# Shaping a nanobody to a cation tolerance protein

How can one binder suit a surface that mixes aromatic rings, prolines and acidic side chains? Nonpolar patches need covering, while charged and backbone groups need partners to replace the water they lose. That is the problem posed by this site on the periplasmic divalent cation tolerance protein from Stakelama.

Target sequence, possibly a single domain: MSDTMMLVHTTFPDAATAKAVARELVEARFAACANVMAPCQSIYHWQDGIAEDPEVPVLFKTAIPLTDRLCARLTALHPYDVPVIEHWIAHAAPPAIAWVHASTGA

Starting nanobody (VHH): QVQLQESGGGLVQPGGSLRLSCIASGRTSSIYRMGWFRQVPGKERTFVSGIRWRDGTTYYVNSVKGRFTISRDRAKNTVYLQMNSLKPEDTAVYYCAAGIRNRKKLYWGQGTQVTVSS

A model of the two together, with the target as the first chain:
């Protein structure tokens, strides 16, 4: 078994939205786990100025083969028109990798 | 700025139907998506259904799929939630929500109570 998994990250407008989407994706086995994190402040360009809004980051842990399906479903459920959904490969100990595969059926 | 006003909540017996409405006003031309969330007292607000404003693509949480139907009338800036085969677990305050293009927040209505009395 490979020693890699995929981390997928995005931010939501509030904790209720973050938890709702995270729960849906874990229940459907698109991800083994979703860490709904503490709120952050997002500072970004909006209508020729700078907007500042609280957001809730979520980190998903999934099997490499599920990356595209998870990102597609996450985009569909995400309330923003242009959500930033980034992903990267991570290494972990064999028991963690096995758990991710068992939890997702990958 | 977008303002949202819900209506159509009420008391209904199990198996009954209700239709919720939400009218958007203000800067509505940049609405990307509208939808419905619900909240039971003491619990977090949860997603129910959404609709992409331009093309009408719909999204549902699994627990309401087949029973609830979201639709919109772009001319009236209104989104609807048709709720059929209602169950006691559907009892909640229902909130309308709107997303605006390129904005990292949602706009919310005041909520409308739906009570399914067994």
């Amino acid at each position: 078994m490979s020693d890699t998994m995929m981390l997928v990250h995005t931010t939501f407008p509030d904790a209720a939205t973050a938890k709702a989407v995270a729960r849906e994706l874990v229940e459907a086995r698109f991800a083994a786990c979703a860490n709904v994190m503490a709120p952050c402040q997002s500072i970004y360009h909006w209508q020729d100025g700078i907007a500042e809004d609280p957001e809730v980051p979520v980190l998903f842990k999934t099997a490499i083969p599920l990356t595209d399906r998870l990102c597609a479903r996450l985009t569909a459920l995400h309330p923003y028109d242009v959500p930033v959904i980034e992903h990267w490969i991570a290494h972990a100990a064999p028991p963690a990798i096995a758990w991710v595969h068992a939890s997702t059926g990958a | 700025q977008v303002q949202l006003q819900e209506s159509g909540g009420g008391l209904v017996q199990p198996g009954g139907s209700l239709r919720l409405s939400c009218i958007a006003s203000g800067r509505t031309s940049s609405i990307y998506r509208m939808g419905w969330f619900r909240q039971v007292p003491g619990k977090e607000r949860t997603f129910v259904s959404g609709i992409r404003w331009r093309d009408g693509t719909t999204y549902y949480v699994n627990s309401v799929k087949g029973r609830f139907t979201i639709s919109r009338d772009r001319a009236k800036n209104t989104v609807y939630l048709q709720m059929n085969s209602l169950k006691p677990e559907d009892t909640a305050v229902y909130y309308c929500a709107a997303g605006i293009r390129n904005r990292k927040k949602l706009y919310w209505g005041q909520g409308t109570q739906v009570t399914v009395s067994s």

Nothing here is measured: the structures are computed, and each binding verdict comes from assessing a modelled interface. Numbering is sequential along each chain, not an antibody scheme. Each round edits the running best, initially the starting nanobody, and is compared with it.

## The CDR3 loop and its neighbors

Round 1. Tighter or looser predicted binding after K104A? In CDR3, Lys104 lies against the target's Tyr44, Glu55 and Tyr80, and its backbone hydrogen-bonds to both tyrosines.

Prediction: Looser. The variant has no reliable pose. Alanine keeps the backbone groups, so the long side chain probably matters, perhaps by covering the rings and offering a positive charge near the glutamate.

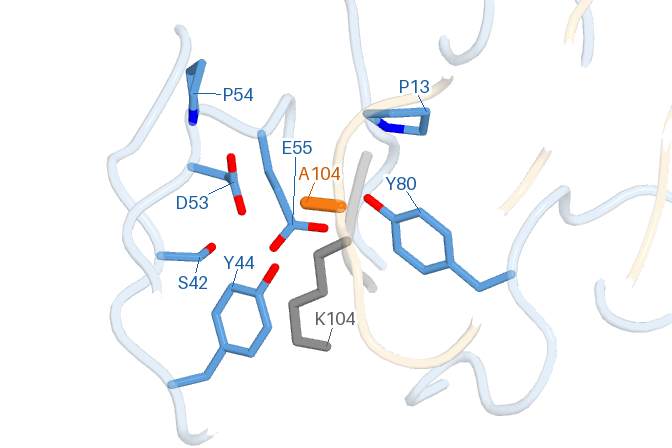
K104A laid onto the earlier pose near target Tyr44, Glu55 and Tyr80, with the old side chain gray, the new one orange and target residues blue. Each close-up shows one of several predicted models, with close polar atoms joined by dashes; the text goes by what most predictions agree on, which may be fewer bonds.

Round 2. Is the I100L variant modelled as a stronger or weaker binder than the running best? Ile100, in CDR3, rests on the target's Trp46.

Prediction: Stronger, and I100L is carried forward. Leucine still touches Trp46, while the binder gains hydrogen bonds from Arg27 to target Gln47 and from the Arg101 backbone to Trp46. Moving the side-chain branch away from the backbone may help the loop settle.

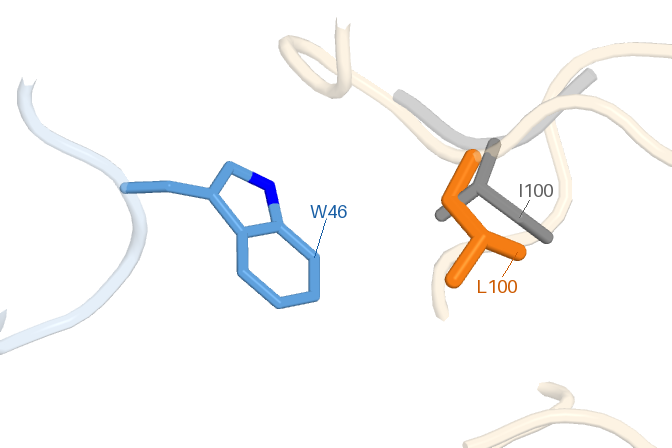
I100L beside target Trp46.

Round 3. Hypothetically, would G99I make this binder worse at binding the target or better? Gly99, in CDR3, has no steady contact with the target.

Prediction: Much worse. No convincing pose emerges. The loop, as it stands, may lack room for a branched side chain.

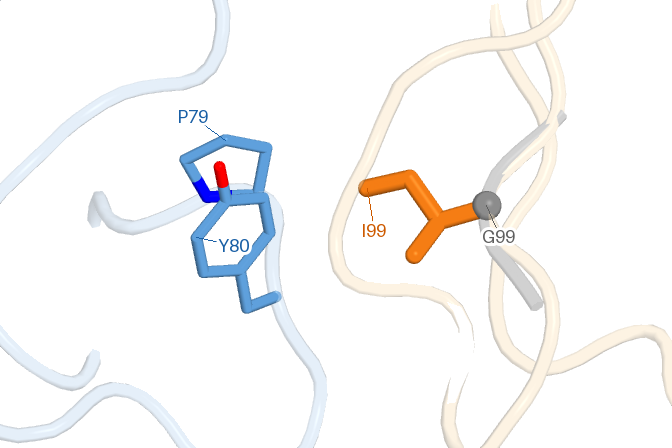
G99I laid onto the earlier pose near target Pro79 and Tyr80.

Round 4. True or false: R52K/N102G/L106Y strengthens predicted binding. Arg52, in CDR2, has no steady target contact. In CDR3, the Asn102 backbone hydrogen-bonds to target Asp81, and Leu106 touches target Pro13 and Pro79.

Prediction: True, binding improves, and all three edits stay. Lys52 grazes target Ala76, Gly102 keeps the backbone bond, and Tyr106 lies on target Pro13 and Asp14. Framework Phe37 and Phe47 reach the target's helical Ala16 and Ala20. Binder Arg33 trades a bond to target His78 for contact with Pro79, and Leu100 leaves Trp46. Broader packing may explain the gain, but no single edit can take the credit.

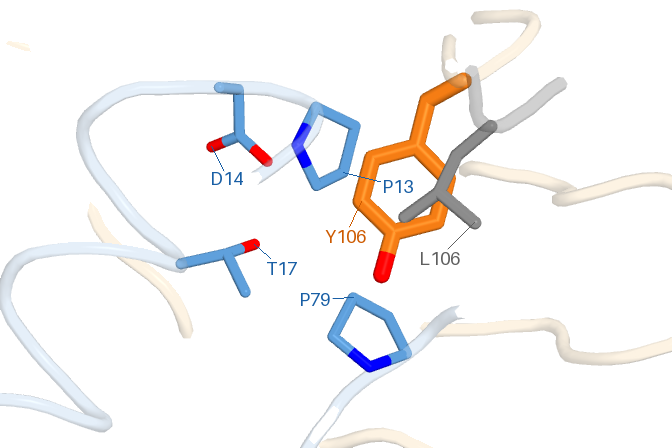
L106Y among target Pro13, Asp14, Thr17 and Pro79.

## Around the target's Pro79 loop and nearby strands

Round 5. Tighter or looser predicted binding after Y32R? Tyr32, in CDR1, covers the target's Pro79, Tyr80 and Asp81.

Prediction: Much looser, with no dependable pose. Arginine could in principle pair with Asp81, but a second positive charge beside the binder's Arg33 may be hard to accommodate.

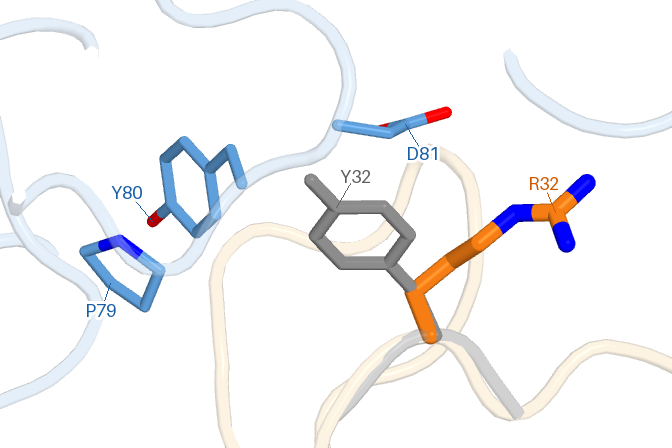
Y32R laid onto the earlier pose near target Pro79, Tyr80 and Asp81.

Round 6. Is G99I, made on the present running best, a stronger or weaker binder in the model? Gly99 still has no steady target contact.

Prediction: Stronger, and G99I is kept. Isoleucine settles against the target's Pro79 and Tyr80, a good nonpolar match. Binder Leu100 regains Trp46 and Arg103 reaches target Ala51, although the Phe37 and Phe47 contacts and a Tyr59 hydrogen bond disappear. Only the round 4 edits separate this from round 3, so together they seem to make room, perhaps because residue 106 no longer sits on Pro79.

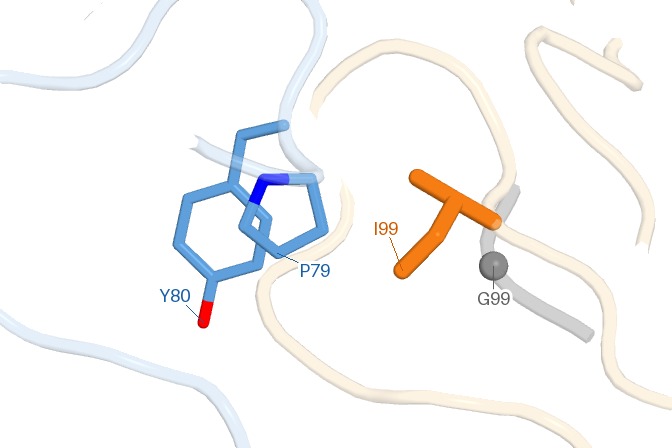
G99I beside target Pro79 and Tyr80.

Round 7. Hypothetically, would K105F make binding worse or better? Lys105, in CDR3, lies against the target's Asp53.

Prediction: Worse. Phenylalanine still touches Asp53, and binder Tyr32, Phe37 and Phe47 gain contacts while Arg103 loses Ala51. A neutral ring probably suits an acidic neighbor less well than lysine does.

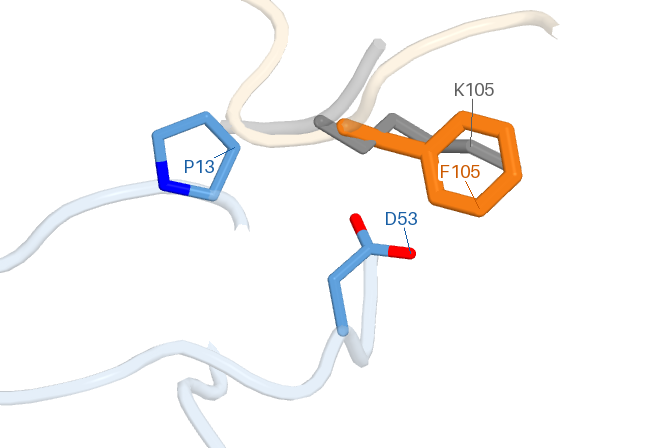
K105F near target Pro13 and Asp53.

Round 8. True or false: R33T strengthens predicted binding. Arg33, in CDR1, only brushes the target's His78 and Pro79.

Prediction: True, binding improves, and R33T joins the running best. Threonine rests on Pro79 and hydrogen-bonds to its backbone, so a short polar side chain appears to fit closely. Binder Tyr32 gains Pro79 and the Phe37 and Phe47 contacts return, while Leu100 loses Trp46 and Arg103 loses Ala51.

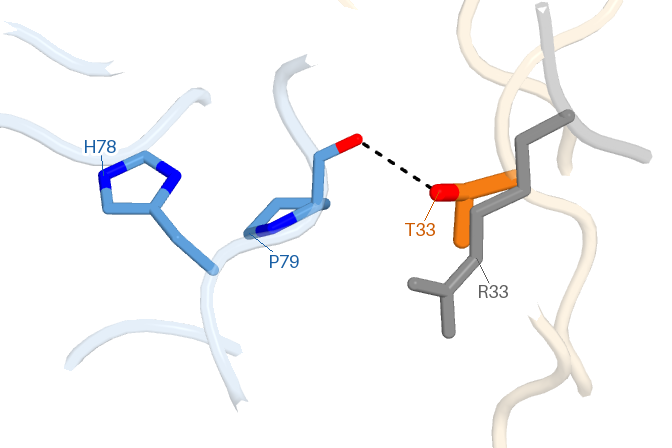
R33T beside target His78 and Pro79.

Round 9. Tighter or looser predicted binding after Y32R/Y59L/R103L? Tyr32 covers target Pro79, Tyr80 and Asp81, and CDR2's Tyr59 touches target Glu24 and Leu77. CDR3's Arg103 lies on target Trp46, hydrogen-bonds to Tyr44 and forms a salt bridge with Asp53.

Prediction: Looser. Arg32 now pairs with Asp81, and Leu59 adds target Ala20 and Val21, but Leu103 keeps only Trp46. Among other shifts, the binder's Glu44 loses its salt bridge to target Lys19. Losing the polar bonds at 103 is a plausible cause, though the edits cannot be separated.

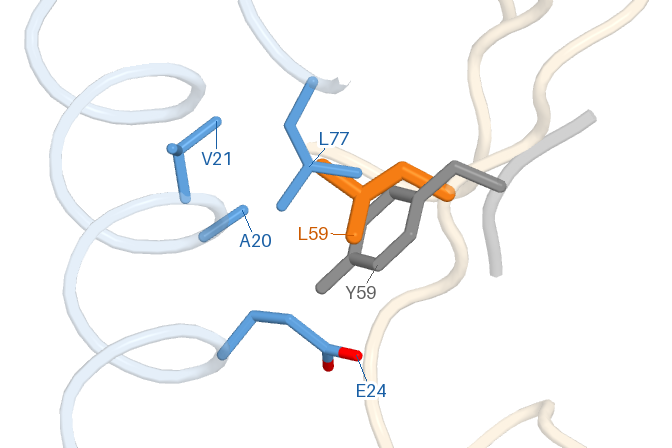
Y59L among target Ala20, Val21, Glu24 and Leu77.

Round 10. Is the T33V variant expected to bind more strongly or more weakly than the running best? Thr33 touches target Pro79 and hydrogen-bonds to its backbone.

Prediction: More weakly. Valine keeps the packing but cannot make the bond, and binder Lys52 loses its bond to the target's His78 backbone. The two side chains are similar in shape, which points to the hydroxyl as the useful feature.

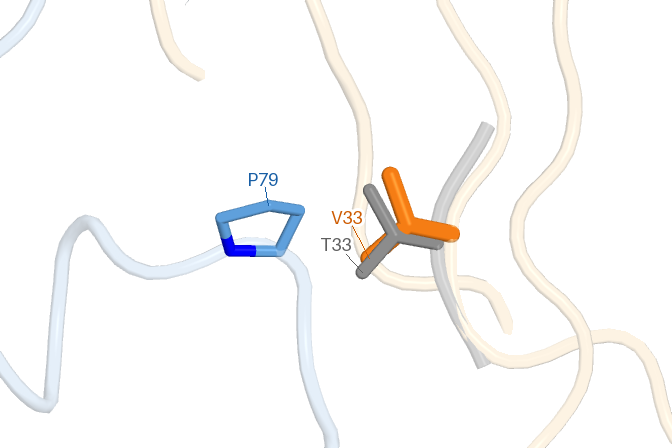
T33V beside target Pro79.

## CDR1 and CDR3 across the site

Round 11. Hypothetically, would Y106D make binding worse or better? Tyr106 lies on the target's Pro13 and Asp14 and hydrogen-bonds to its Thr17.

Prediction: Much worse, and the model finds no trustworthy pose. Aspartate removes the ring and would bring negative charge near Asp14, both likely costs.

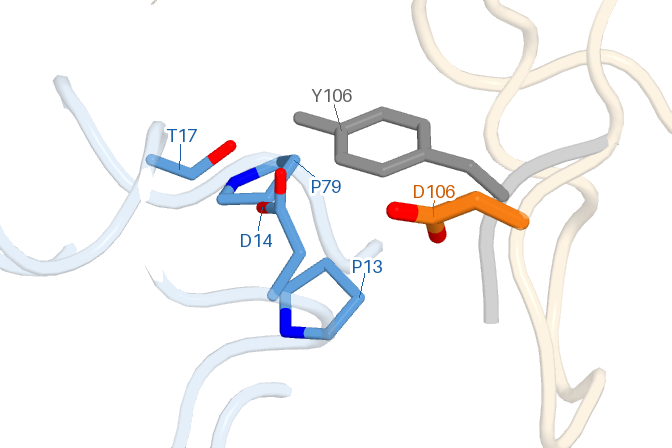
Y106D laid onto the earlier pose near target Pro13, Asp14, Thr17 and Pro79.

Round 12. True or false: T33D strengthens predicted binding. Thr33 sits on target Pro79, bonded to its backbone.

Prediction: False; binding gets far weaker, with no reliable pose. Proline's backbone can only accept a hydrogen bond, and charged aspartate has none to donate. Burying that charge probably makes it costlier than valine.

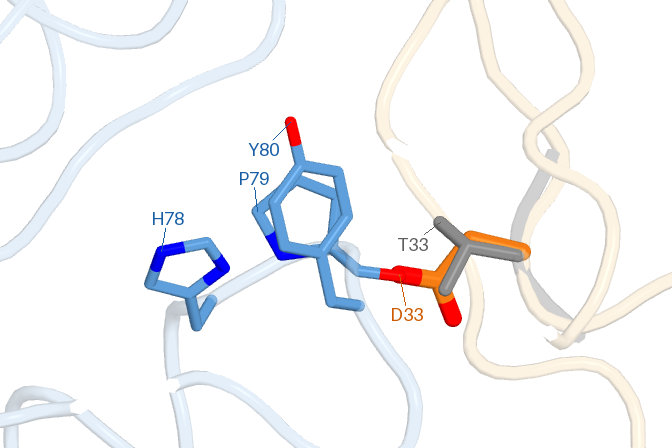
T33D laid onto the earlier pose near target His78, Pro79 and Tyr80.

Round 13. Tighter or looser predicted binding after R103F? Arg103 engages the target's Tyr44, Trp46 and Asp53.

Prediction: Much looser. No credible pose is found. Phenylalanine might stack on tryptophan but, like leucine in round 9, cannot supply the hydrogen bond or salt bridge. This pocket seems to need arginine's polar tip.

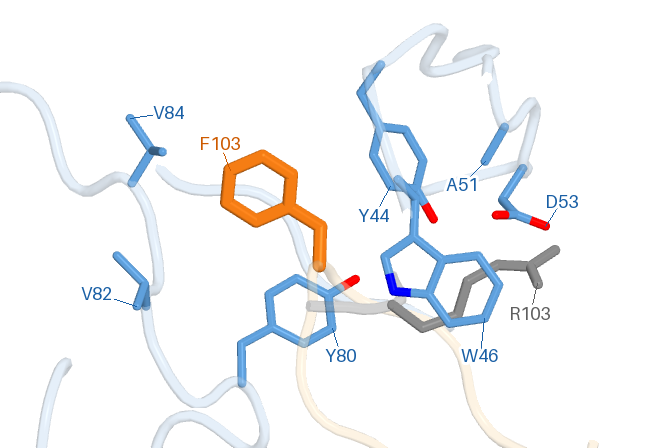
R103F laid onto the earlier pose near target Tyr44, Trp46 and Asp53.

Round 14. Is the Y32N variant modelled as a stronger or weaker binder than the running best? Tyr32 spans target Pro79, Tyr80 and Asp81.

Prediction: Neither, about on par with it, so tyrosine stays. Asparagine touches Asp81 and hydrogen-bonds to the Pro79 backbone, while binder Tyr59 gains a bond to the target's Ala20 backbone. These may offset the lost ring.

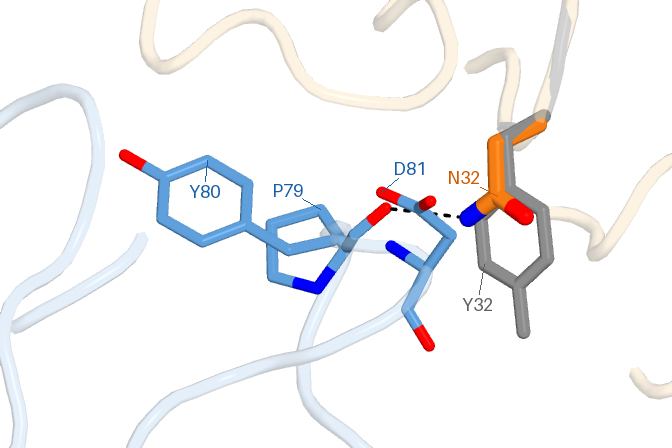
Y32N beside target Pro79, Tyr80 and Asp81.

Round 15. Hypothetically, would Y32V make binding worse or better? The edit replaces the same ring over target Pro79, Tyr80 and Asp81.

Prediction: Neither better nor worse, and tyrosine again stays. Valine touches only Asp81. Binder Tyr59 again bonds to Ala20, while Lys104 loses its backbone bond to Tyr80. In this design the ring at 32 appears dispensable.

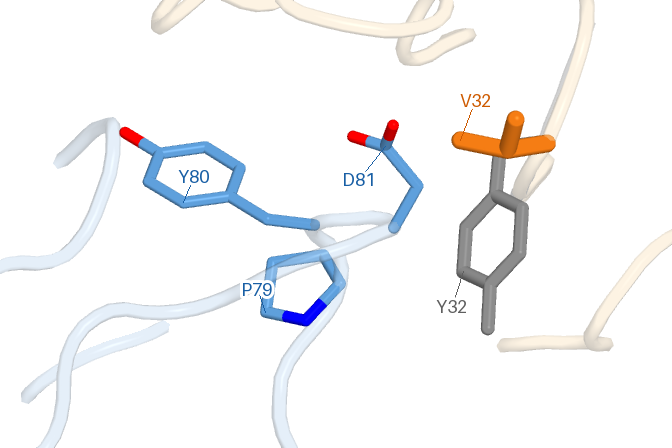
Y32V beside target Pro79, Tyr80 and Asp81.

Round 16. True or false: G102R strengthens predicted binding. Gly102 hydrogen-bonds through its backbone to target Asp81.

Prediction: False; binding gets far weaker. The binder takes a different pose, with Arg102 touching target Tyr44, Trp46 and Tyr80, pairing with Asp53 and Glu55, and bonding to Tyr80 and Asp81. These are largely the partners of Arg103 and Lys104 in the running best, so the new arginine probably disrupts an arrangement that already serves them.

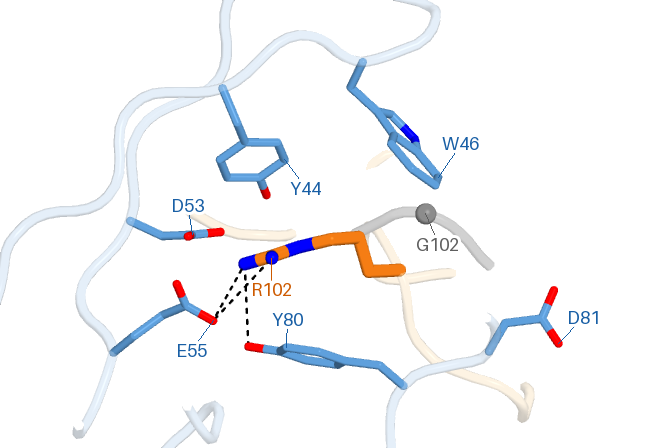
G102R among target Tyr44, Trp46, Asp53, Glu55, Tyr80 and Asp81.

Round 17. Tighter or looser predicted binding after Y106M? Tyr106 contacts the target's Pro13, Asp14 and Thr17.

Prediction: Much looser. Methionine holds no steady target contact. The binder also loses Thr33's packing on Pro79, Lys52's bond to Ala76 and Tyr59's contact with Glu24, suggesting that the tyrosine helps position the wider interface.

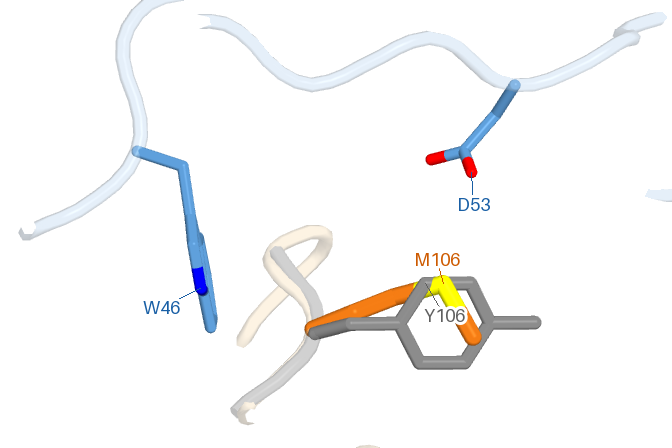
Y106M, with the earlier binder laid onto the new pose and target Trp46 and Asp53 drawn.

Round 18. Is the Y106L variant expected to bind more strongly or more weakly than the running best? It restores the starting residue in place of the tyrosine on target Pro13, Asp14 and Thr17.

Prediction: Far more weakly, with no dependable pose. Leucine lacks both ring and hydroxyl. It is tolerated in the starting design, so the other edits seem to have made the binder reliant on tyrosine, perhaps because Ile99 now occupies leucine's old place on Pro79.

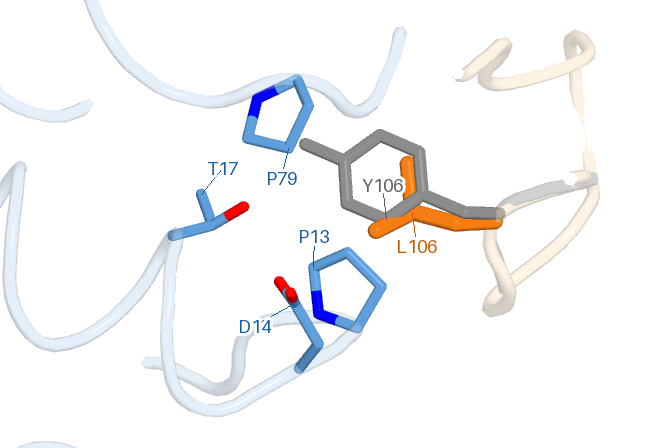
Y106L laid onto the earlier pose near target Pro13, Asp14, Thr17 and Pro79.

## What this target wants

The overall best is the round 8 design, carrying R33T/R52K/G99I/I100L/N102G/L106Y. It has a confidently modelled interface and is predicted to bind far better than the starting nanobody.

Final sequence: QVQLQESGGGLVQPGGSLRLSCIASGRTSSIYTMGWFRQVPGKERTFVSGIKWRDGTTYYVNSVKGRFTISRDRAKNTVYLQMNSLKPEDTAVYYCAAILRGRKKYYWGQGTQVTVSS

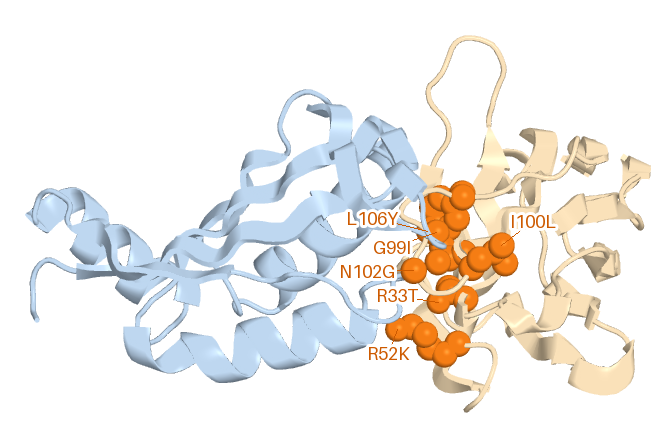
The final complex, with the target pale blue, the binder pale orange and side chains that differ from the start as orange spheres.

The predictions favor long, positive side chains at binder positions 103 to 105, facing the target's aromatic and acidic patch: Arg103 for Tyr44, Trp46 and Asp53, Lys104 for Tyr44, Glu55 and Tyr80, and Lys105 beside Asp53. They favor tyrosine at 106 over target Pro13, Asp14 and Thr17, and a small hydrogen-bond donor at 33 for the Pro79 backbone. Isoleucine at 99 suits Pro79 and Tyr80, but only once its surroundings allow it.

Leu100 is favored despite having no steady final contact, and position 32 accepts tyrosine, asparagine or valine. Binder Phe37, Glu44, Phe47, Lys52, Tyr59 and Asn62 extend the modelled interface along the target's helices, though their individual worth is untested.

The predictions argue against nonpolar replacements at 103 to 105, aspartate or valine at 33, arginine in place of Gly102, and aspartate, methionine or leucine at 106. Arginine at 32 appears only in designs that fare worse. Above all, they favor judging an edit in its current surroundings, since G99I has opposite predicted effects in two closely related binders.